# Fitting a two-helix minibinder to a HEPN domain

An arginine, long-reaching and positively charged, stands among the aromatic and aliphatic side chains on one helical face of this target, a HEPN domain-containing protein from Methanomicrobiales.

Target sequence: MSFQWSHYIGIARFLLRNIDDINEEAAYRSAISRAYYAAFCHAKYYAKDNSGFIPENTADDHLILREHFRTSGKSDIVRSLQRLREWRNSSDYNDPSYKANEQIARQAIRQAETVINKLN

Starting binder: SKSLEELKEEFKELMDELLALLKQLDEAGDNEEELQRIDAEAIVAMSKISKSKKAVKEKKAEEANQ

A model of the two together, with the target as the first chain:
């Protein structure tokens, strides 16, 4: 498969360029989600291909991937993936005190690009 | 010819379609075949959004010059 997970970063940026006042928060939430999945999926296949990571292909993969990187001494990757997941989870939960915004979405994209660039 | 309001509504509908496709991507998990199919649909939606945005901008400029 020639699918490149970094393509999701392009989708996230597209959303930011085309936001109008209607659905603004939903677009930011989608951009954060795309940024997280870009980093997570890239890191998962990197770990599978390069360090013996065995995915379960369940929701537990988010946690066990971070633990894999933690035991490999890549604490910066762990922190970035954890921050991205926290932003995604906050934007996806019904928590009225936490709303996705442009600053968080832009930070999520930057963090995701950092993960992708570090894992090549 | 379509009015500015009709063009703006089409833009909103296309953005809603893209957001719905991205929600489906979130729900597809690690199913690579499904991810690729939905991603292809998202690419088409993004192209339509770009064209719609341009049409809205041109109509706004046209009406401002009347």
């Amino acid at each position: 498969m020639s699918f490149q997970w970094s393509h999701y970063i392009g989708i996230a940026r597209f959303l930011l360029r085309n936001i109008d006042d209607i659905n603004e928060e939903a677009a930011y939430r989608s951009a954060i989600s795309r940024a997280y999945y870009a980093a997570f999926c890239h890191a998962k296949y990197y770990a599978k291909d390069n360090s013996g990571f065995i995915p379960e292909n369940t929701a537990d993969d988010h946690l066990i991937l971070r633990e894999h990187f933690r035991t490999s001494g890549k604490s910066d990757i762990v922190r970035s993936l954890q921050r991205l997941r926290e932003w995604r989870n906050s934007s996806d939960y019904n928590d009225p005190s936490y709303k996705a915004n442009e600053q968080i979405a832009r930070q999520a994209i930057r963090q995701a690009e950092t993960v992708i660039n570090k894992l090549n | 010819s379509k009015s500015l309001e009709e063009l703006k509504e089409e833009f909103k509908e296309l953005m809603d379609e893209l957001l719905a496709l991205l929600k489906q991507l979130d729900e597809a998990g690690d199913n690579e075949e499904e991810l690729q199919r939905i991603d292809a649909e998202a690419i088409v939606a993004m192209s339509k959004i770009s064209k719609s945005k341009k049409a809205v901008k041109e109509k706004k400029a046209e009406e401002a010059n009347q």

The 66-residue binder laid two helices across that face, with its connecting loop near the target's Lys44. All structures and binding outcomes here were computed, and none was measured. A script chose the mutations, and each step was compared with the working design, the best one up to that point.

## Step 1: L18F/D30T/K53R

The binder's Leu18 rested against target Phe14 and Leu15, its Asp30 paired with target Lys44, and its Lys53 hydrogen-bonded to target Asn18 and the Arg17 backbone. The variant was predicted to bind much more weakly. Phenylalanine also reached target Ile11, but threonine gave up the salt bridge and arginine lost the Asn18 bond. Those polar losses probably outweighed the extra packing.

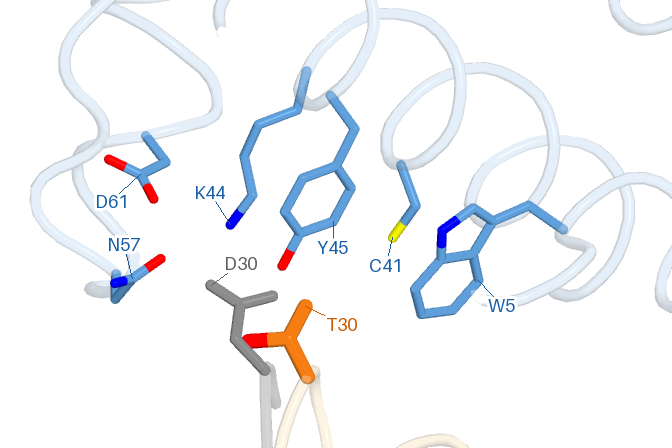
D30T near target Trp5, Cys41, Lys44 and Tyr45, with the old side chain gray, the new one orange and target residues blue. Here and below, any dashes link polar atoms that lie close in one sampled model; the text follows the consensus of the predictions, so the two can differ.

## Step 2: D26G/E32R

Binder Asp26 formed a salt bridge with target Arg34 and a hydrogen bond with Ser33, while binder Glu32 only grazed the target. Predicted affinity fell sharply. Glycine kept neither interaction and the new arginine found no lasting partner. Removing the carboxylate beside Arg34 was the likelier cause.

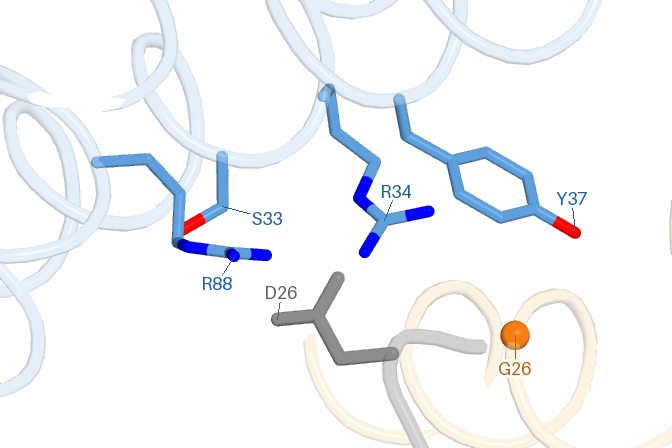
D26G beside target Ser33, Arg34, Tyr37 and Arg88.

## Step 3: D26V/E32F/K53L

Hydrophobic residues replaced the binder's peripheral Glu32 and its Asp26 and Lys53, the partners of target Arg34 and Asn18. The predicted effect was strongly negative. No reliable binding position emerged, perhaps because valine and leucine side chains cannot supply salt bridges or hydrogen bonds.

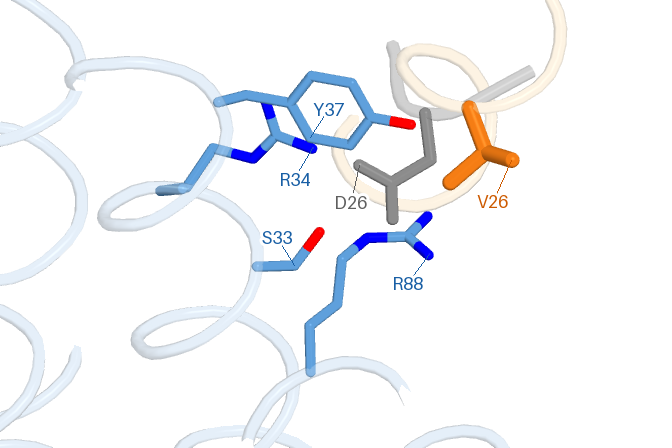
D26V laid onto the earlier pose, near target Ser33, Arg34 and Arg88.

## Step 4: Q36F/I49F/K53Y

On the binder's second helix, Gln36 brushed the target's N-terminus, Ile49 lay against target Phe14 and Asn18, and Lys53 bonded to target Arg17 and Asn18. This variant badly underperformed in silico. Its placement was uncertain, so crowding by the rings and loss of the lysine's bonds remained only possibilities.

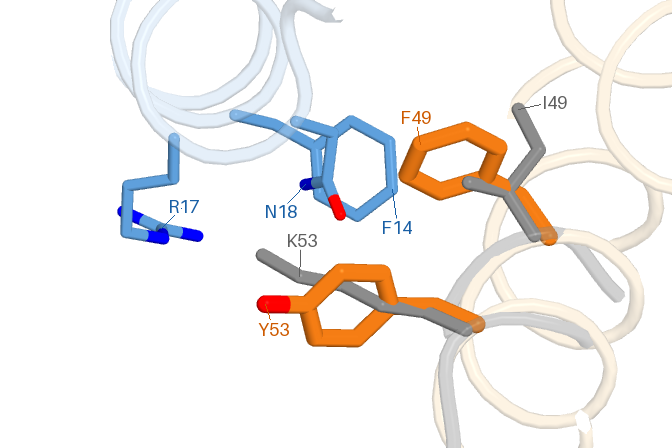
K53Y and I49F laid onto the earlier pose, by target Phe14, Arg17 and Asn18.

## Step 5: M15H/L35Y

Binder Met15 touched target Asn18, and binder Leu35 met target Trp5. Predicted affinity was far lower. The complex could not be modelled with confidence, though tyrosine may have been too bulky beside the tryptophan.

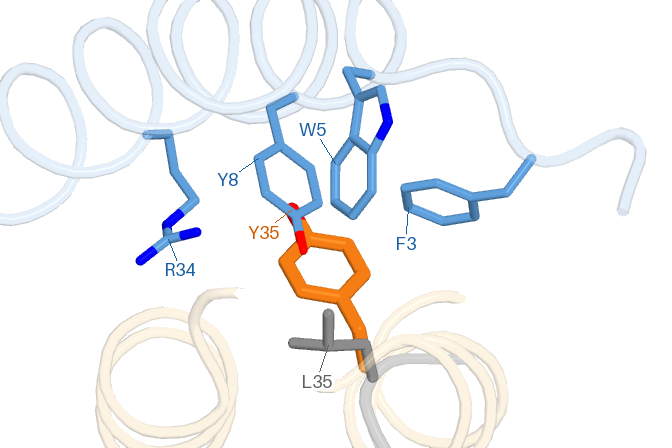
L35Y laid onto the earlier pose, near target Phe3, Trp5 and Tyr8.

## Step 6: L25M/D39Y

The binder's Leu25 leaned on target Tyr8, and its Asp39 touched target Phe3 and hydrogen-bonded to His7. The predicted effect was positive, and both mutations entered the working design. Methionine added contact with target Phe3, while tyrosine spread across Phe3, His7 and Ile11. Binder Asp30 also gained contacts with target Trp5 and Tyr45. Covering this largely nonpolar patch plausibly repaid the lost hydrogen bond.

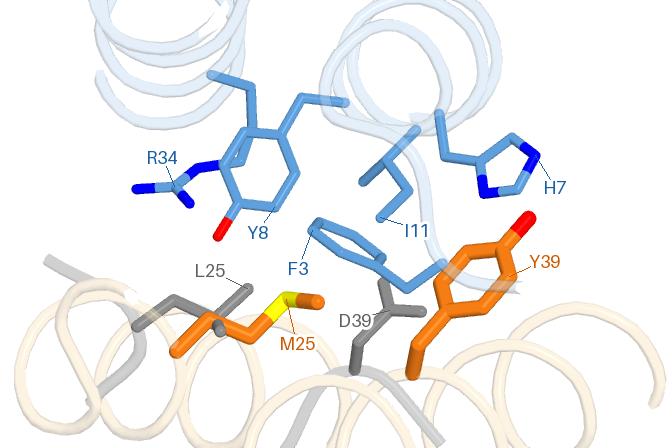
D39Y and L25M among target Phe3, His7, Tyr8 and Ile11.

## Step 7: L22N/Y39N/M46Y

Binder Leu22, Tyr39 and Met46 all converged on target Ile11, also touching target Arg34, Phe3 and Phe14, respectively. Much weaker binding was predicted. No dependable arrangement was found, as might be expected when so much packing around one hydrophobic residue changes at once.

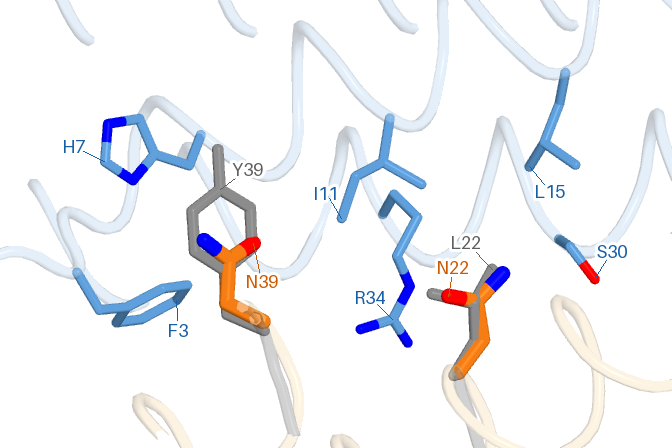
Y39N and L22N laid onto the earlier pose, near target Phe3, Ile11 and Arg34.

## Step 8: L18D/I49M

The binder's Leu18 and Ile49 both contacted target Phe14. The pair had a large negative predicted effect. The binder no longer docked convincingly, and the cost of burying a carboxylate against an aromatic ring was the more natural suspect.

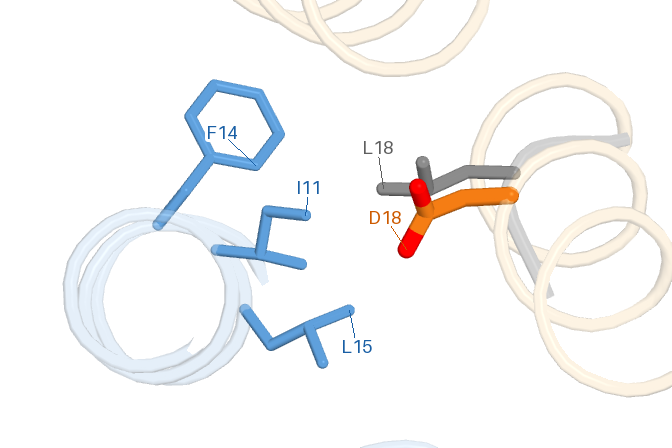
L18D laid onto the earlier pose, facing target Ile11, Phe14 and Leu15.

## Step 9: F11M/Q36R/K53R

Binder Phe11 lay on target Asn18, binder Gln36 skimmed the target's N-terminus, and binder Lys53 bonded to the target's Arg17 backbone. The variant fell far short of the working design in silico. Methionine shifted to target Asp20, arginine at 36 contributed little contact, and arginine at 53 touched Asn18 without the backbone bond. Keeping the positive charge apparently did not reproduce lysine's geometry.

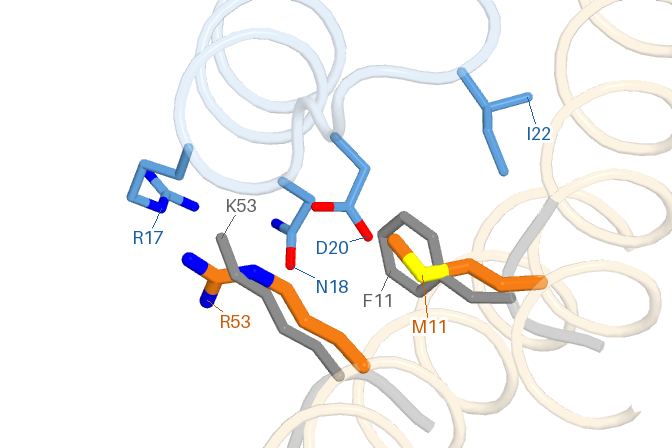
K53R and F11M around target Arg17, Asn18 and Asp20.

## Step 10: K12R/M15Y/L35A

The binder's Lys12 touched target Ile22, its Met15 only just reached target Leu15 and Asn18, and its Leu35 met target Phe3 and Trp5. This combination was predicted to bind more tightly and became the working design. Arginine and alanine kept their predecessors' partners. Tyrosine hydrogen-bonded to the target's Leu15 backbone and settled against Leu15, Asn18 and Ala27. Filling that loosely occupied space was the most visible gain, though it was not tested separately.

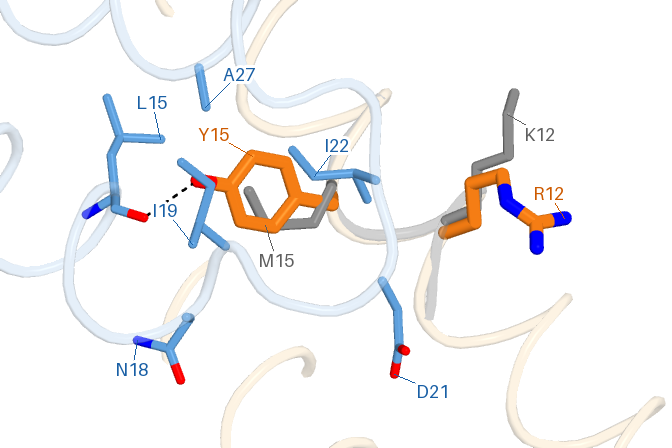
M15Y and K12R near target Leu15, Asn18, Ile22 and Ala27.

## Step 11: E32W/Y39Q

Binder Glu32 now lay against target Phe3 and Tyr45, and binder Tyr39 covered target Phe3, His7 and Ile11. Predicted affinity was lower. Tryptophan met target Trp5 and glutamine met Tyr8, but both abandoned the earlier partners. A ring at 32 seemingly could not compensate for losing the one at 39.

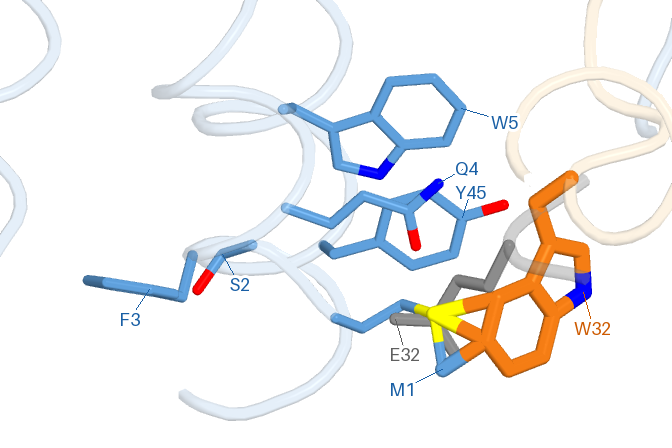
E32W near target Phe3, Trp5 and Tyr45.

## Step 12: Y15F/D30E/Y39R

The binder's Tyr15 bonded to the target's Leu15 backbone, its Asp30 engaged target Trp5, Cys41, Lys44 and Tyr45, and its Tyr39 spanned target Phe3, His7 and Ile11. The predicted effect was heavily negative. Phenylalanine preserved the packing but not the hydrogen bond, and arginine touched only target Tyr8. Glutamate kept the Lys44 salt bridge but moved toward target Asn57, Thr58 and the like-charged Asp61. Any of these changes could have contributed.

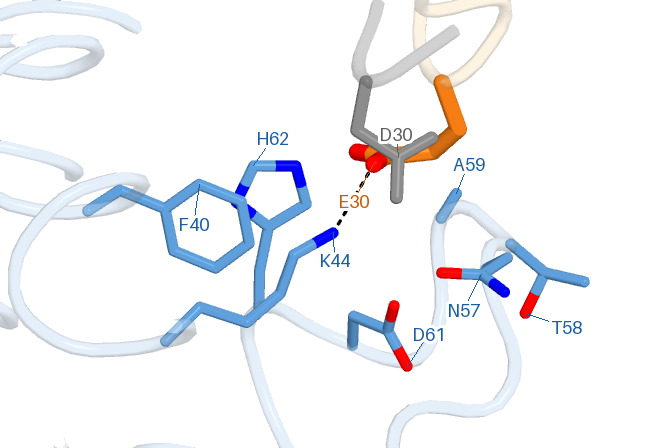
D30E near target Lys44, Asn57, Thr58 and Asp61, with the old binder laid onto the new pose.

## Step 13: F11Y/L22S/E32P

Binder Phe11 touched target Asn18, binder Leu22 sat among target Ile11, Leu15 and Arg34, and binder Glu32 contacted target Phe3 and Tyr45. The variant outperformed the working design in silico and replaced it. Tyrosine bonded to the target's Asn18 backbone and reached Ile22. Serine traded hydrophobic contact for hydrogen bonds with target Ser30 and Arg34, suggesting that this spot suited a small polar group. Proline made little contact but may have favored the start of the binder's second helix.

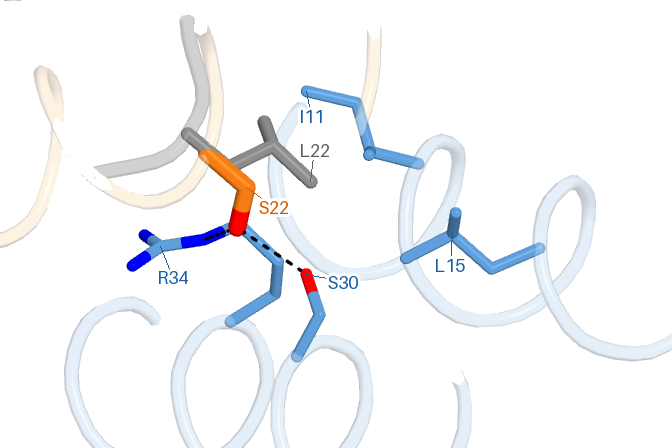
L22S among target Ile11, Leu15, Ser30 and Arg34.

## Step 14: Y11H/D26Q/A35G

The binder's Tyr11 bonded to the target's Asn18 backbone, its Asp26 bridged target Arg34 and Arg88, and its Ala35 nestled against target Phe3 and Trp5. Weaker binding was predicted. Histidine bonded to target Asp20 instead, while glutamine and glycine made only glancing contacts. The missing salt bridges probably mattered, and glycine may also have loosened the helix.

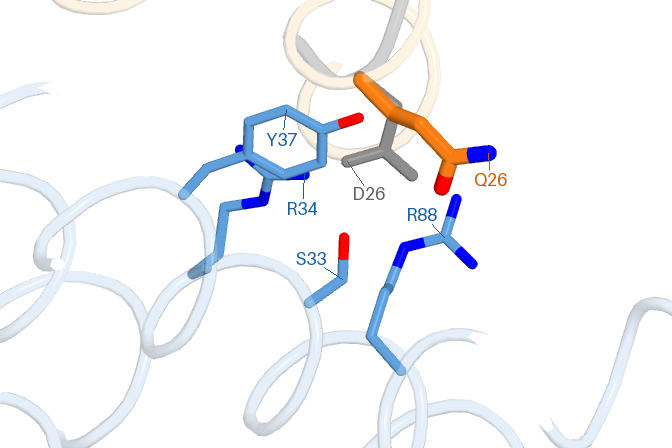
D26Q beside target Arg34, Tyr37 and Arg88.

## Step 15: K8I/R12D/L18M

Binder Lys8 scarcely reached target Asp21, binder Arg12 touched target Ile22, and binder Leu18 rested on target Phe14 and Leu15. Predicted affinity was essentially unchanged, so the working design stood. Isoleucine had no steady partner, aspartate sat near the like-charged target Asp20, and methionine moved to target Ile11. The contacts did not explain why the apparent repulsion was tolerated.

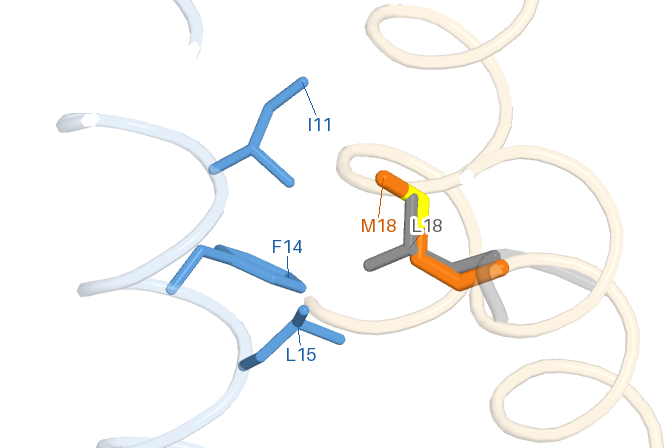
L18M near target Ile11, Phe14 and Leu15.

## Step 16: D26K/K53L/K60L

The binder's Asp26 paired with target Arg34 and Arg88, its Lys53 bonded to target Arg17 and Asn18, and its Lys60 grazed target Asp20. The variant underperformed by a wide margin in silico. Lysine at 26 found target Asp92, while neither leucine made appreciable contact. That new salt bridge apparently could not offset the polar interactions surrendered.

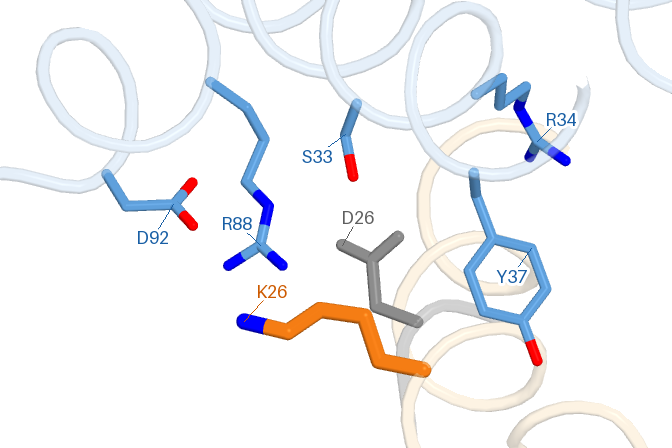
D26K near target Arg34, Arg88 and Asp92.

## Step 17: L18M/S22Q/A35L

Binder Leu18 contacted target Phe14 and Leu15, binder Ser22 bonded to target Ser30 and Arg34, and binder Ala35 touched target Phe3 and Trp5. The predicted effect was negative. Methionine again moved to target Ile11, and leucine kept alanine's partners. Glutamine held Arg34 but lost Ser30, and binder residues 19, 25 and 26 shed contacts. Since L18M had been tolerated in step 15, the added bulk at 22 or 35 was more likely responsible.

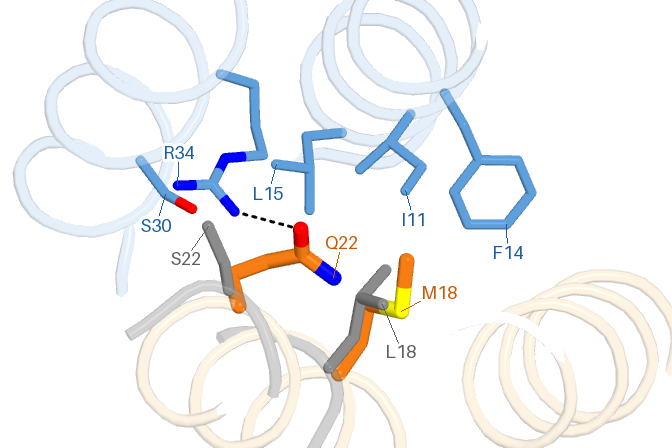
S22Q and L18M near target Ile11, Phe14, Ser30 and Arg34.

## Step 18: L18R/D26Q

The binder's Leu18 faced target Phe14 and Leu15, and its Asp26 faced target Arg34 and Arg88. Predicted affinity dropped steeply. No trustworthy complex resulted. D26Q had accompanied a milder loss in step 14, so a charge against the hydrophobic patch probably added to the damage.

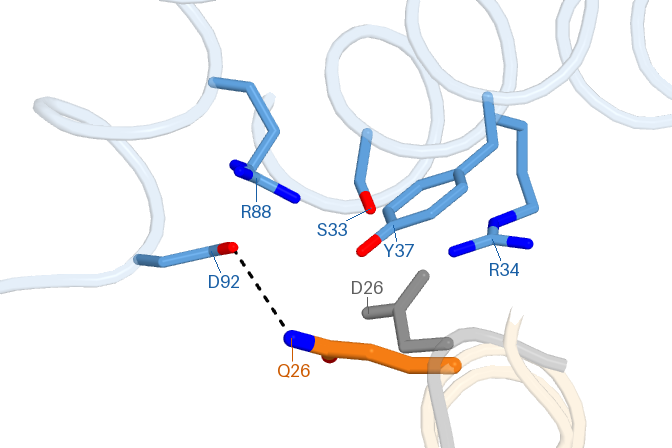
D26Q with target Arg34, Tyr37 and Arg88.

## Step 19: Y11W/M25L

Binder Tyr11 bonded to the target's Asn18 backbone and touched Ile22, while binder Met25 contacted target Tyr8, Ile11 and Arg34. The predicted effect was neutral, and the working design was retained. Tryptophan lost the hydrogen bond but lay against target Asp20 and Ile22, and leucine kept Tyr8 and Arg34. Both positions seemed to allow some latitude.

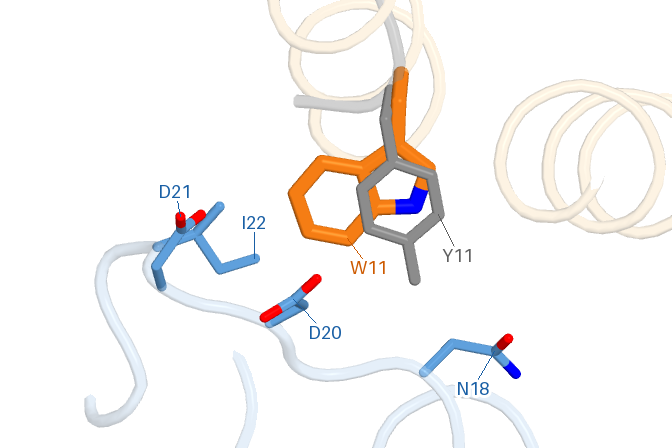
Y11W by target Asn18, Asp20 and Ile22.

## What this target wants from a binder

The best design came from step 13 and carried F11Y/K12R/M15Y/L22S/L25M/E32P/L35A/D39Y. It had a confidently modelled interface and was predicted to bind far more tightly than the starting binder.

Final binder: SKSLEELKEEYRELYDELLALSKQMDEAGDNPEEAQRIYAEAIVAMSKISKSKKAVKEKKAEEANQ

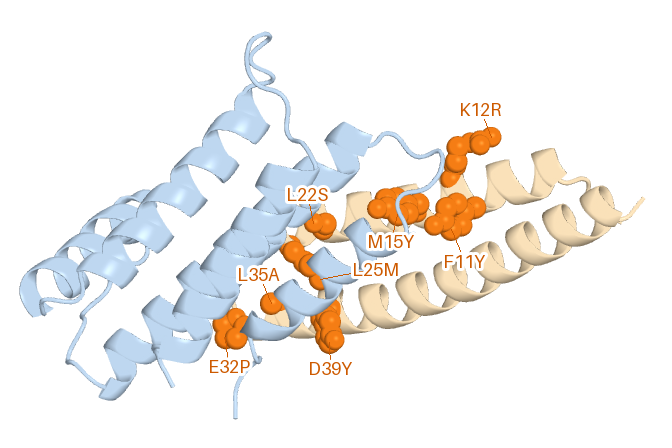
The final complex, with the target pale blue, the binder pale orange and side chains that differ from the start as orange spheres.

Mutations always came in groups, so preferences at single positions are inferences. At the polar center, the predictions favored binder Asp26 against target Arg34 and Arg88, with a small hydrogen-bonding Ser22 beside target Ser30 and Arg34. Toward the ends, they favored binder Asp30 at target Lys44 and binder Lys53 at target Arg17 and Asn18. Every variant that replaced residue 26, 30 or 53 lost predicted affinity, even when the charge was preserved.

Along the target's first helix, the predictions favored nonpolar cover: leucine or methionine at binder positions 18 and 25, the original Met46 and Ile49 over target Phe14, and Tyr39 across target Phe3, His7 and Ile11. Near the end of that helix, they favored binder Tyr15, which both packed and bonded to the backbone, and a large aromatic residue at 11. Alanine sufficed at binder position 35, beside target Trp5.

The predictions argued against a charge at binder position 18, a nonaromatic polar residue at 39, extra bulk at 22 or 35, and any trade of the polar anchors at 26, 30 and 53 for hydrophobic surface.